Side-chain replacements in a minibinder against a cupin domain

The target is the cupin type-2 domain-containing protein from Amycolatopsis decaplanina.

Target sequence: MGTITVPAHQFVAEHYHPYSDEFLFLVDGAITLRTGDDSMELNAGEAVMIPRGHRHRFDNLSDVDAFGVFHICPLAPRPEIGHVETEPVPFPDAAPPRVGGSR

Starting binder sequence: GLLEFYNELKKEFNEVFGEDDEDSSREKSILFVILIPFYLLEKKRKKNKGKKVSKVEVRFRIILIDKKGKRRSFYFLLTQDDDGEIEVEQIEN

Co-folded model of the target and the binder:
């Protein structure tokens, strides 16, 4: 279980988890979840479950930070194969906000 | 109670996603989902401190994305009575 912050007007680049389902509960703010050609808004007090292998991207199109808690299960056999980027990341030299984020 | 609710959710999630996810991944995710209403109840309890309340209700939504990428939304009502009994029922939007 971990936490994620998506700052105002920022995003989490499109990716998927080959081995893990992802559950996200949004505590504050709002995000736009993009899956393939579809998009939807997730607001504070709402949760989403994204099955393994499905590409997704989180956009924060608002002026306030979005904050959530997430659960990814099961863990990949090795950390380096548990997360697959499918587009360029905004901070390529930093750890992803979601996976391996600080405690 | 909550164990019965958990078991019913487990059945519903398995029917939606099929049984090819038998490594208990979704089972653990369902358990995590059940904790969200308790967080919301705790927040409401702090807000109601010093007030007489006969019943507390919290609504929440869970969105499942299936294997085809289609979303399905499920709406729930969490109720806690004076005895502390907790009921969770699926409701319509």
């Amino acid at each position: 279980m971990g936490t994620i912050t998506v700052p105002a007007h920022q995003f989490v680049a499109e990716h998927y988890h080959p081995y893990s389902d992802e559950f996200l509960f949004l505590v504050d703010g709002a995000i736009t979840l993009r899956t393939g050609d579809d998009s939807m808004e997730l607001n504070a007090g709402e949760a989403v479950m994204i099955p393994r292998g499905h590409r997704h991207r989180f956009d924060n199109l608002s002026d306030v930070d979005a904050f959530g808690v997430f659960h990814i299960c099961p863990l990949a056999p090795r950390p380096e194969i548990g997360h697959v980027e499918t587009e360029p990341v905004p901070f390529p030299d930093a750890a992803p906000p979601r996976v391996g984020g600080s405690r | 109670g909550l164990l019965e609710f958990y078991n019913e959710l487990k059945k519903e999630f398995n029917e939606v996603f099929g049984e090819d996810d038998e490594d208990s991944s979704r089972e653990k995710s369902i358990l995590f989902v059940i904790l969200i209403p308790f967080y919301l109840l705790e927040k409401k309890r702090k807000k109601n401190k010093g007030k007489k309340v006969s019943k507390v209700e919290v609504r929440f939504r869970i969105i499942l994305i299936d294997k085809k990428g289609k979303r399905r939304s499920f709406y729930f009502l969490l109720t806690q009575d004076d005895d502390g009994e907790i009921e969770v029922e699926q409701i319509e939007n």

All the structures and binding effects we discuss are computed predictions, and none has been measured.

1. We begin with D21->T, I36->Y and Y39->R. The binder's loop residue D21 has no lasting contact, while on its second helix I36 rests against target F23 and F25, and Y39 against F25. Predicted binding is about the same, so the starting design remains the incumbent, our best so far. Y36 meets target F25 and V69, and R39 finds no partner. Gains and losses may cancel.

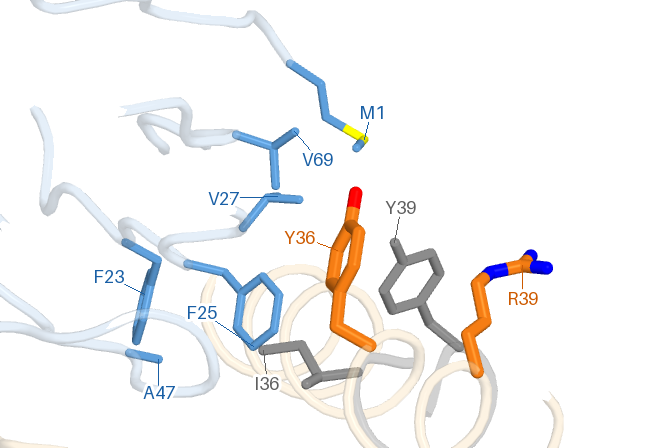
I36->Y and Y39->R near target F23, F25, V27 and V69, with old side chains gray, new ones orange and target residues blue. These views use one predicted model apiece and draw its polar contacts as dashes; the text counts only contacts that most of the models share.

2. Next come F17->L and I63->V. The binder's F17, on the first helix, has no steady partner; I63, on the first strand, touches target M40 and V48 and forms backbone hydrogen bonds with A47 and M49. Predicted binding is stronger, and this variant becomes the incumbent. V63 keeps those contacts, and L17 reaches target M49. That hydrophobic contact may be the benefit, though we cannot separate the two replacements.

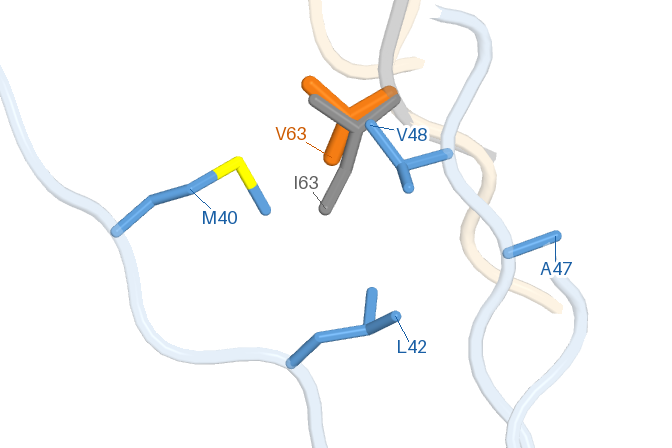
I63->V beside target M40, L42, A47 and V48.

3. Now take F5->M, I36->A and R71->I. Binder F5 makes no regular contact, I36 leans on target F25, and R71, on the second strand, touches target M40 and hydrogen-bonds to the S39 backbone. The combination is predicted to diminish binding, and is dropped. A36 still reaches F25 and I71 still reaches M40, but isoleucine's side chain cannot hydrogen-bond. That loss, or alanine's smaller surface, could be responsible.

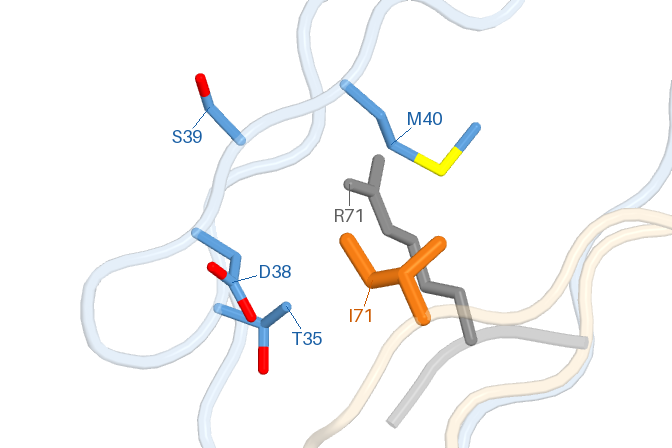
R71->I with target T35, D38, S39 and M40.

4. This variant pairs D20->S, at a loop position with no steady contact, with L40->E, where the second helix meets target F25. Predicted binding is weaker, so the incumbent stays. Neither new residue engages the target, and binder Y39 also loses F25. A carboxylate is probably a poor substitute for leucine beside an aromatic ring.

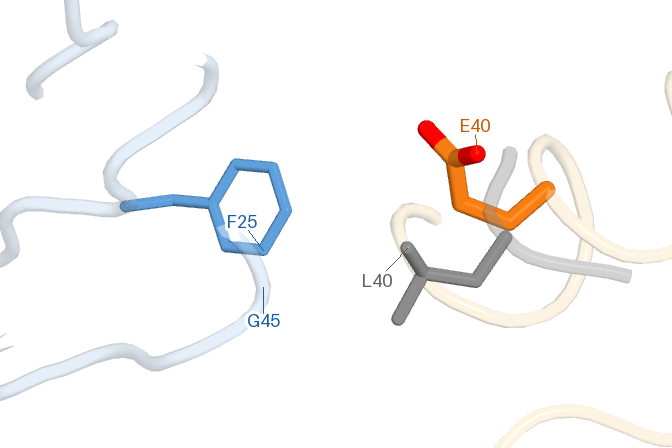
L40->E near target F25 and G45.

5. Consider F13->Y, I36->L and R61->N. Binder F13 lies against target F23 and I36 against F25, while R61, on the first strand, forms a salt bridge with target E46 and a backbone hydrogen bond with A47. Together they are predicted to diminish binding, and none is kept. Y13 adds target D21 and M49, and L36 adds V69, but N61 retains only the backbone bond. Losing the charge pair may outweigh the additions.

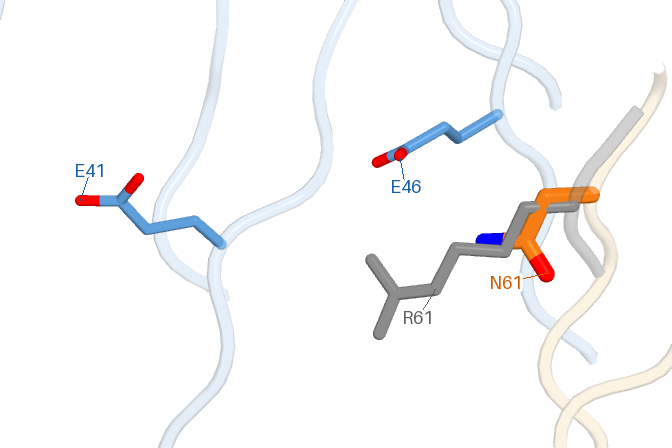
R61->N next to target E41 and E46.

6. Here we have L40->D and K68->T. The binder's L40 sits against target F25, and its loop residue K68 only grazes target H54. The incumbent holds, because predicted binding is weaker. T68 stays peripheral, while D40 and its neighbor Y39 both lose F25. The echo of the glutamate variant suggests that this patch disfavors an acid.

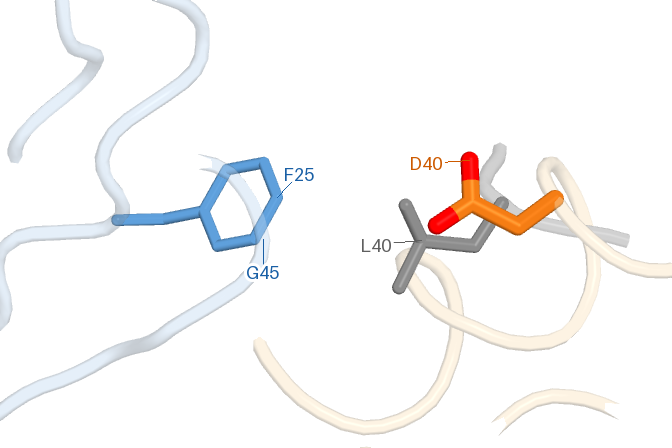
L40->D near target F25 and G45.

7. The next replacements are F13->L, D21->R and S25->D. Binder F13 contacts target F23, binder D21 is unengaged, and S25, early in the second helix, touches target C73 and P74. This set is predicted to boost binding, and all three enter the incumbent. L13 and D25 keep those partners. R21 forms a salt bridge with the target's own D21 and lies against target R52, despite their like charges. The new charge pair is a plausible contributor, but it is not tested alone.

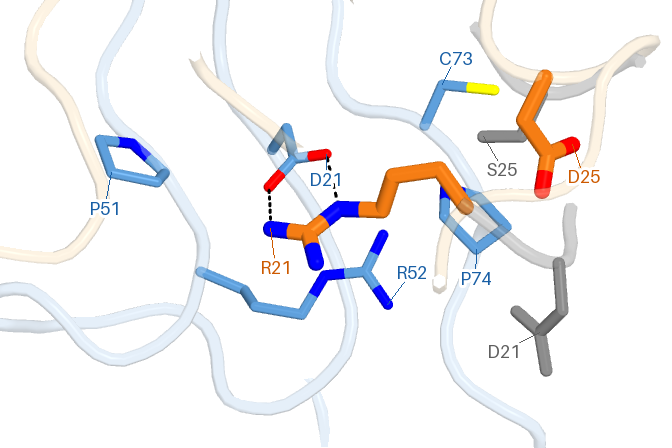
S25->D and D21->R with target D21, R52, C73 and P74.

8. We turn to D25->L, F32->M and I62->Y. Binder D25 touches target C73 and P74, and I62, on the first strand, just brushes A47. F32, on the second helix, nestles among target M1, F23, F25, V69, F70 and H71. Predicted binding is much weaker, and the variant is discarded. L25 keeps its neighbors and Y62 meets target F23, A47 and M49, but M32 holds only M1 and H71, and binder R21 loses its salt bridge. Methionine probably fills this largely aromatic site less well than a broad ring, although the other replacements may also hurt.

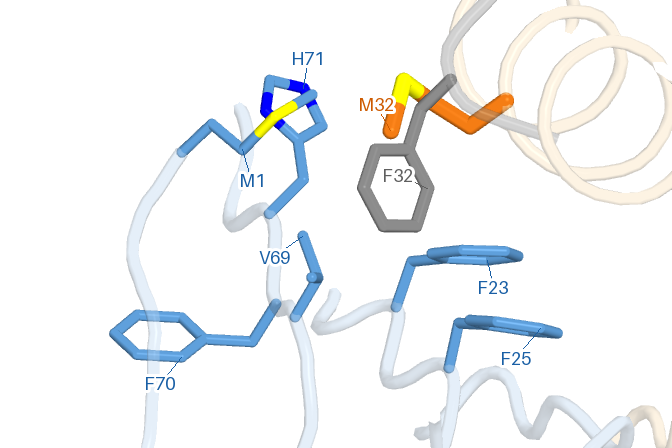
F32->M among target M1, F23, F25, V69, F70 and H71.

9. What about Y39->R, I62->A and K68->N? Binder Y39 covers target F25 and V27, while I62 and K68 only skim A47 and H54, respectively. These are predicted to diminish binding sharply, so the incumbent stands. R39 loses both partners, A62 and N68 remain marginal, and binder R71 loses a salt bridge to target D38. Since the first variant tolerates Y39->R, the missing ring may not be the whole explanation; shrinking I62 might disturb the binder's own packing.

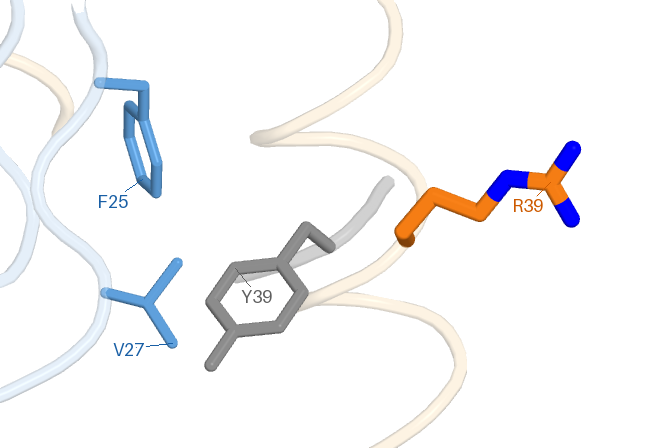
Y39->R beside target F25 and V27.

10. Now come Y6->F, S29->H and K46->R. Of these helical binder positions, only S29 has a steady partner, target F23. Predicted binding is essentially unchanged, and the incumbent is retained. H29 spreads across target D21, F23, H71, I72 and C73, hydrogen-bonding to H71 and the C73 backbone. The richer contacts bring no evident gain, perhaps because burying polar groups has its own cost.

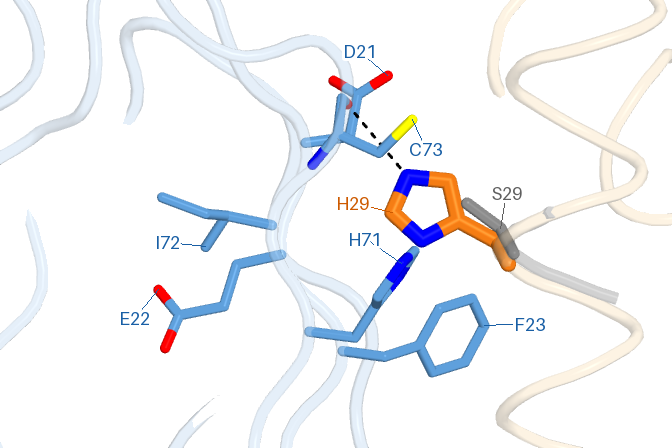
S29->H among target D21, F23, H71, I72 and C73.

11. This variant combines R21->Q, L40->F and I62->V. Binder R21 pairs with target D21 and touches R52; in this incumbent L40 only grazes target F25 and G45, as I62 does A47. Predicted binding is far weaker, and nothing carries forward. Q21 disengages, V62 stays marginal, and F40 takes up target F25 and V27 as binder Y39 loses them. The new ring may crowd out the tyrosine, compounding the lost charge pair.

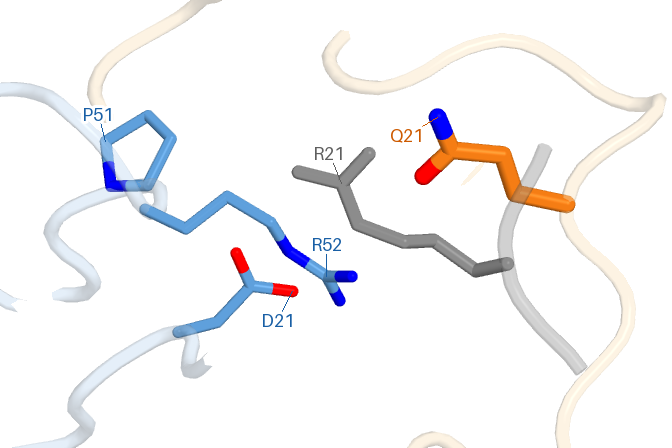
R21->Q with target D21, P51 and R52.

12. Next are D25->N, I36->F and K67->Q. Binder D25 meets target C73 and P74, I36 meets F25, and the loop backbone at K67 hydrogen-bonds to target H54. We see little change in predicted binding, and the incumbent stays. Those contacts persist, with F36 adding target V69 and Q67 adding P51. Binder R21 loses its salt bridge, so either the added packing compensates or that bridge is dispensable.

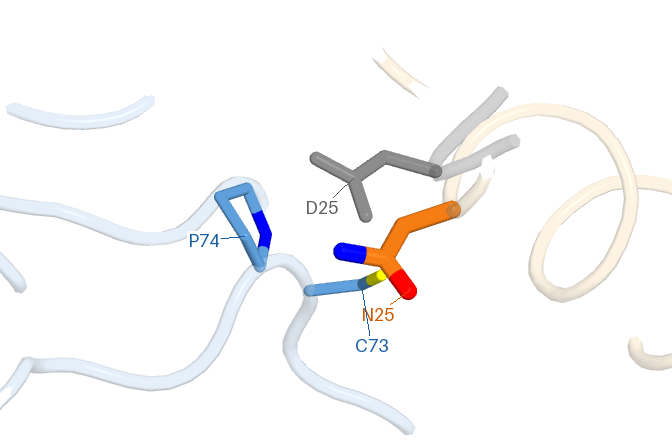
D25->N against target C73 and P74.

13. Take D25->R, L64->M and R71->N. Binder D25 adjoins target C73 and P74, L64 on the first strand touches M49, and R71 lies on M40 while forming a salt bridge with target D38. The set is predicted to diminish binding greatly and is rejected. Each new residue keeps the packing partners, but N71 lacks the bridge, and binder L13 and L17 lose their hold on target F23, D21 and M49. Both losses may matter, as may extra positive charge near target R52.

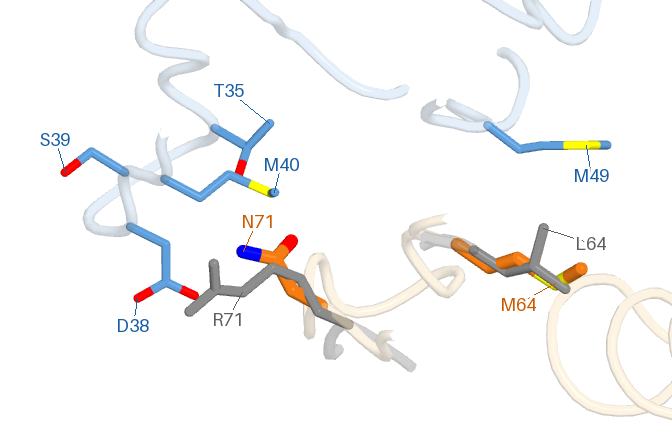
R71->N and L64->M with target D38, S39, M40 and M49.

14. Here the replacements are K11->R, K28->S and S29->Q. Binder K11 has no lasting contact; on the second helix, K28 touches target C73 and S29 touches F23. Predicted binding is stronger, making this the incumbent. R11 remains unengaged, S28 hydrogen-bonds to target H71, and Q29 spans F23 and C73. Binder L64 also reaches F23. Exchanging a long and a short side chain between neighboring positions may improve the fit, though no single replacement can claim the gain.

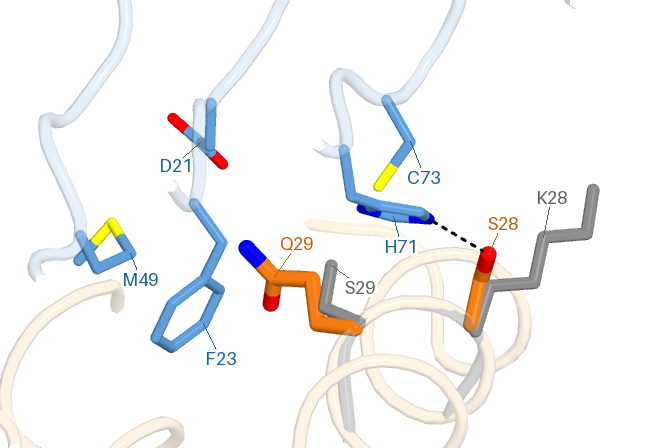
S29->Q and K28->S near target F23, H71 and C73.

15. We move to D25->Y and Y39->F. Binder D25 rests on target C73 and P74, and Y39 on F25 and V27. The pair is predicted to diminish binding and is set aside. Y25 keeps its partners, but F39 loses V27, and binder R21 leaves target D21 and R52. Either a bulky, uncharged residue at 25 or the missing hydroxyl at 39 could account for this.

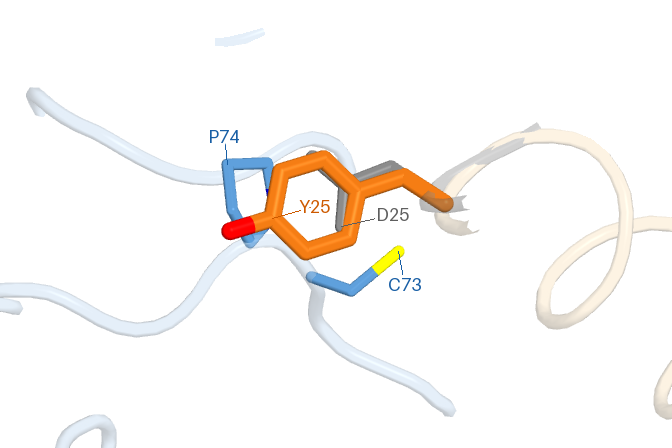
D25->Y against target C73 and P74.

16. Now consider R21->E and L40->F. Binder R21 bridges to target D21 and touches R52, while L40 contacts target F25. Predicted binding is much weaker, leaving the incumbent in place. E21 has no stable partner, plausibly because target D21 repels it. F40 covers target F25, V27 and G45, while binder Y39 loses F25 and binder K43 loses its hydrogen bond to the V27 backbone. Again, phenylalanine seems to displace its neighbors.

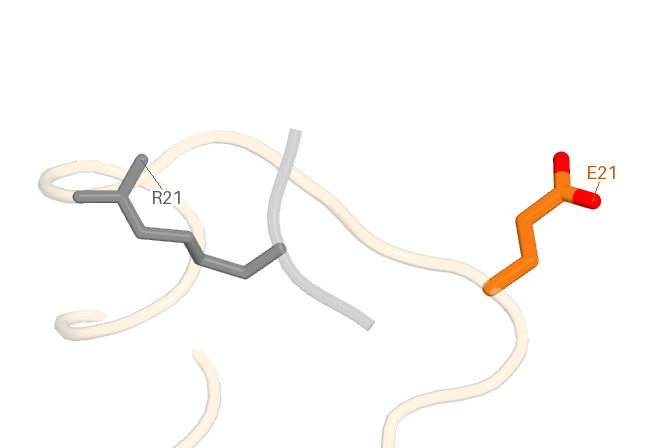
R21->E, with the old binder laid onto the new pose and no target residue near enough to draw.

17. This variant carries E19->P, K52->N and D66->S. The binder's loop residues E19 and K52 have no regular partners, and D66, on the first strand, lightly brushes target P51 and H54. With these, predicted binding is weaker, and the incumbent remains. The new residues are just as uninvolved, so their contacts do not explain the result. Binder R21 does lose its salt bridge, perhaps because proline reshapes the loop.

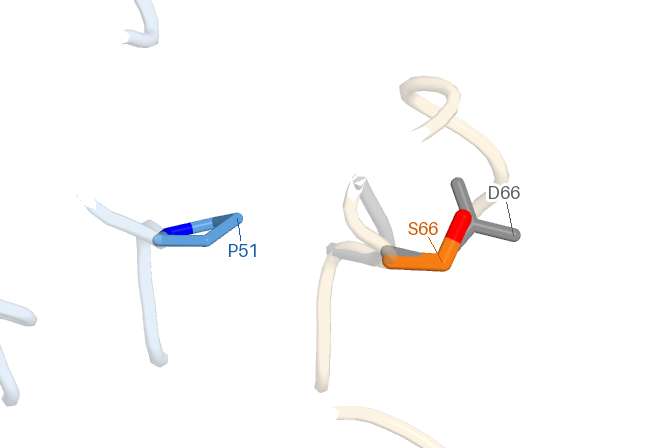
D66->S near target P51.

The best design overall is variant 14, whose predicted binding is far stronger than that of the start, with a confidently modelled interface. It carries K11->R, F13->L, F17->L, D21->R, S25->D, K28->S, S29->Q and I63->V.

Final binder sequence: GLLEFYNELKRELNEVLGEDREDSDRESQILFVILIPFYLLEKKRKKNKGKKVSKVEVRFRIVLIDKKGKRRSFYFLLTQDDDGEIEVEQIEN

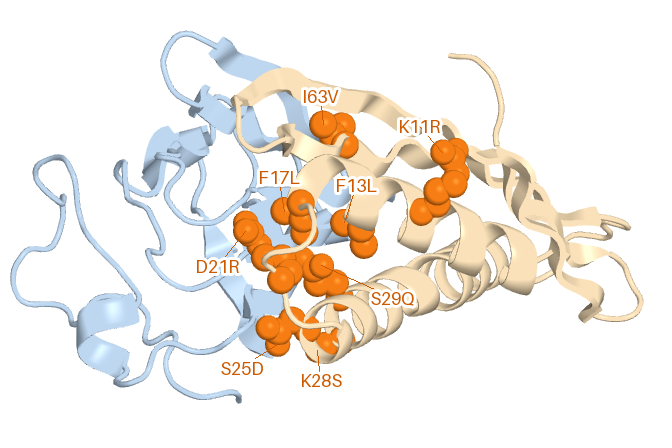
The whole final complex, with the target pale blue, the binder pale orange and side chains that differ from the start as orange spheres.

So what does this target want? The predictions favor a binder strand whose backbone, at positions 61, 63 and 65, pairs with target A47 and M49, with branched hydrophobic residues at 63 and 65 over V48. They also favor arginines at binder 61 and 71, facing target E46 and D38.

On the binder's helices, they favor hydrophobic cover for the target's F23, F25 and M49: leucines at 13, 17 and 40, an aromatic ring at 32 and tyrosine at 39. Position 36 appears to accept isoleucine or an aromatic residue. Toward target H71, C73 and P74, the favored binder residues are polar, namely D25, S28 and Q29, with arginine at 21 reaching target D21.

The predictions disfavor variants with an acid or phenylalanine at binder 40, a large side chain at 25, or a replacement of the arginines at 21, 61 or 71. Every variant that alters binder I62 also fares much worse, although that residue hardly meets the target. Because replacements always come in groups, these preferences are inferences, and extra contacts alone do not ensure stronger predicted binding.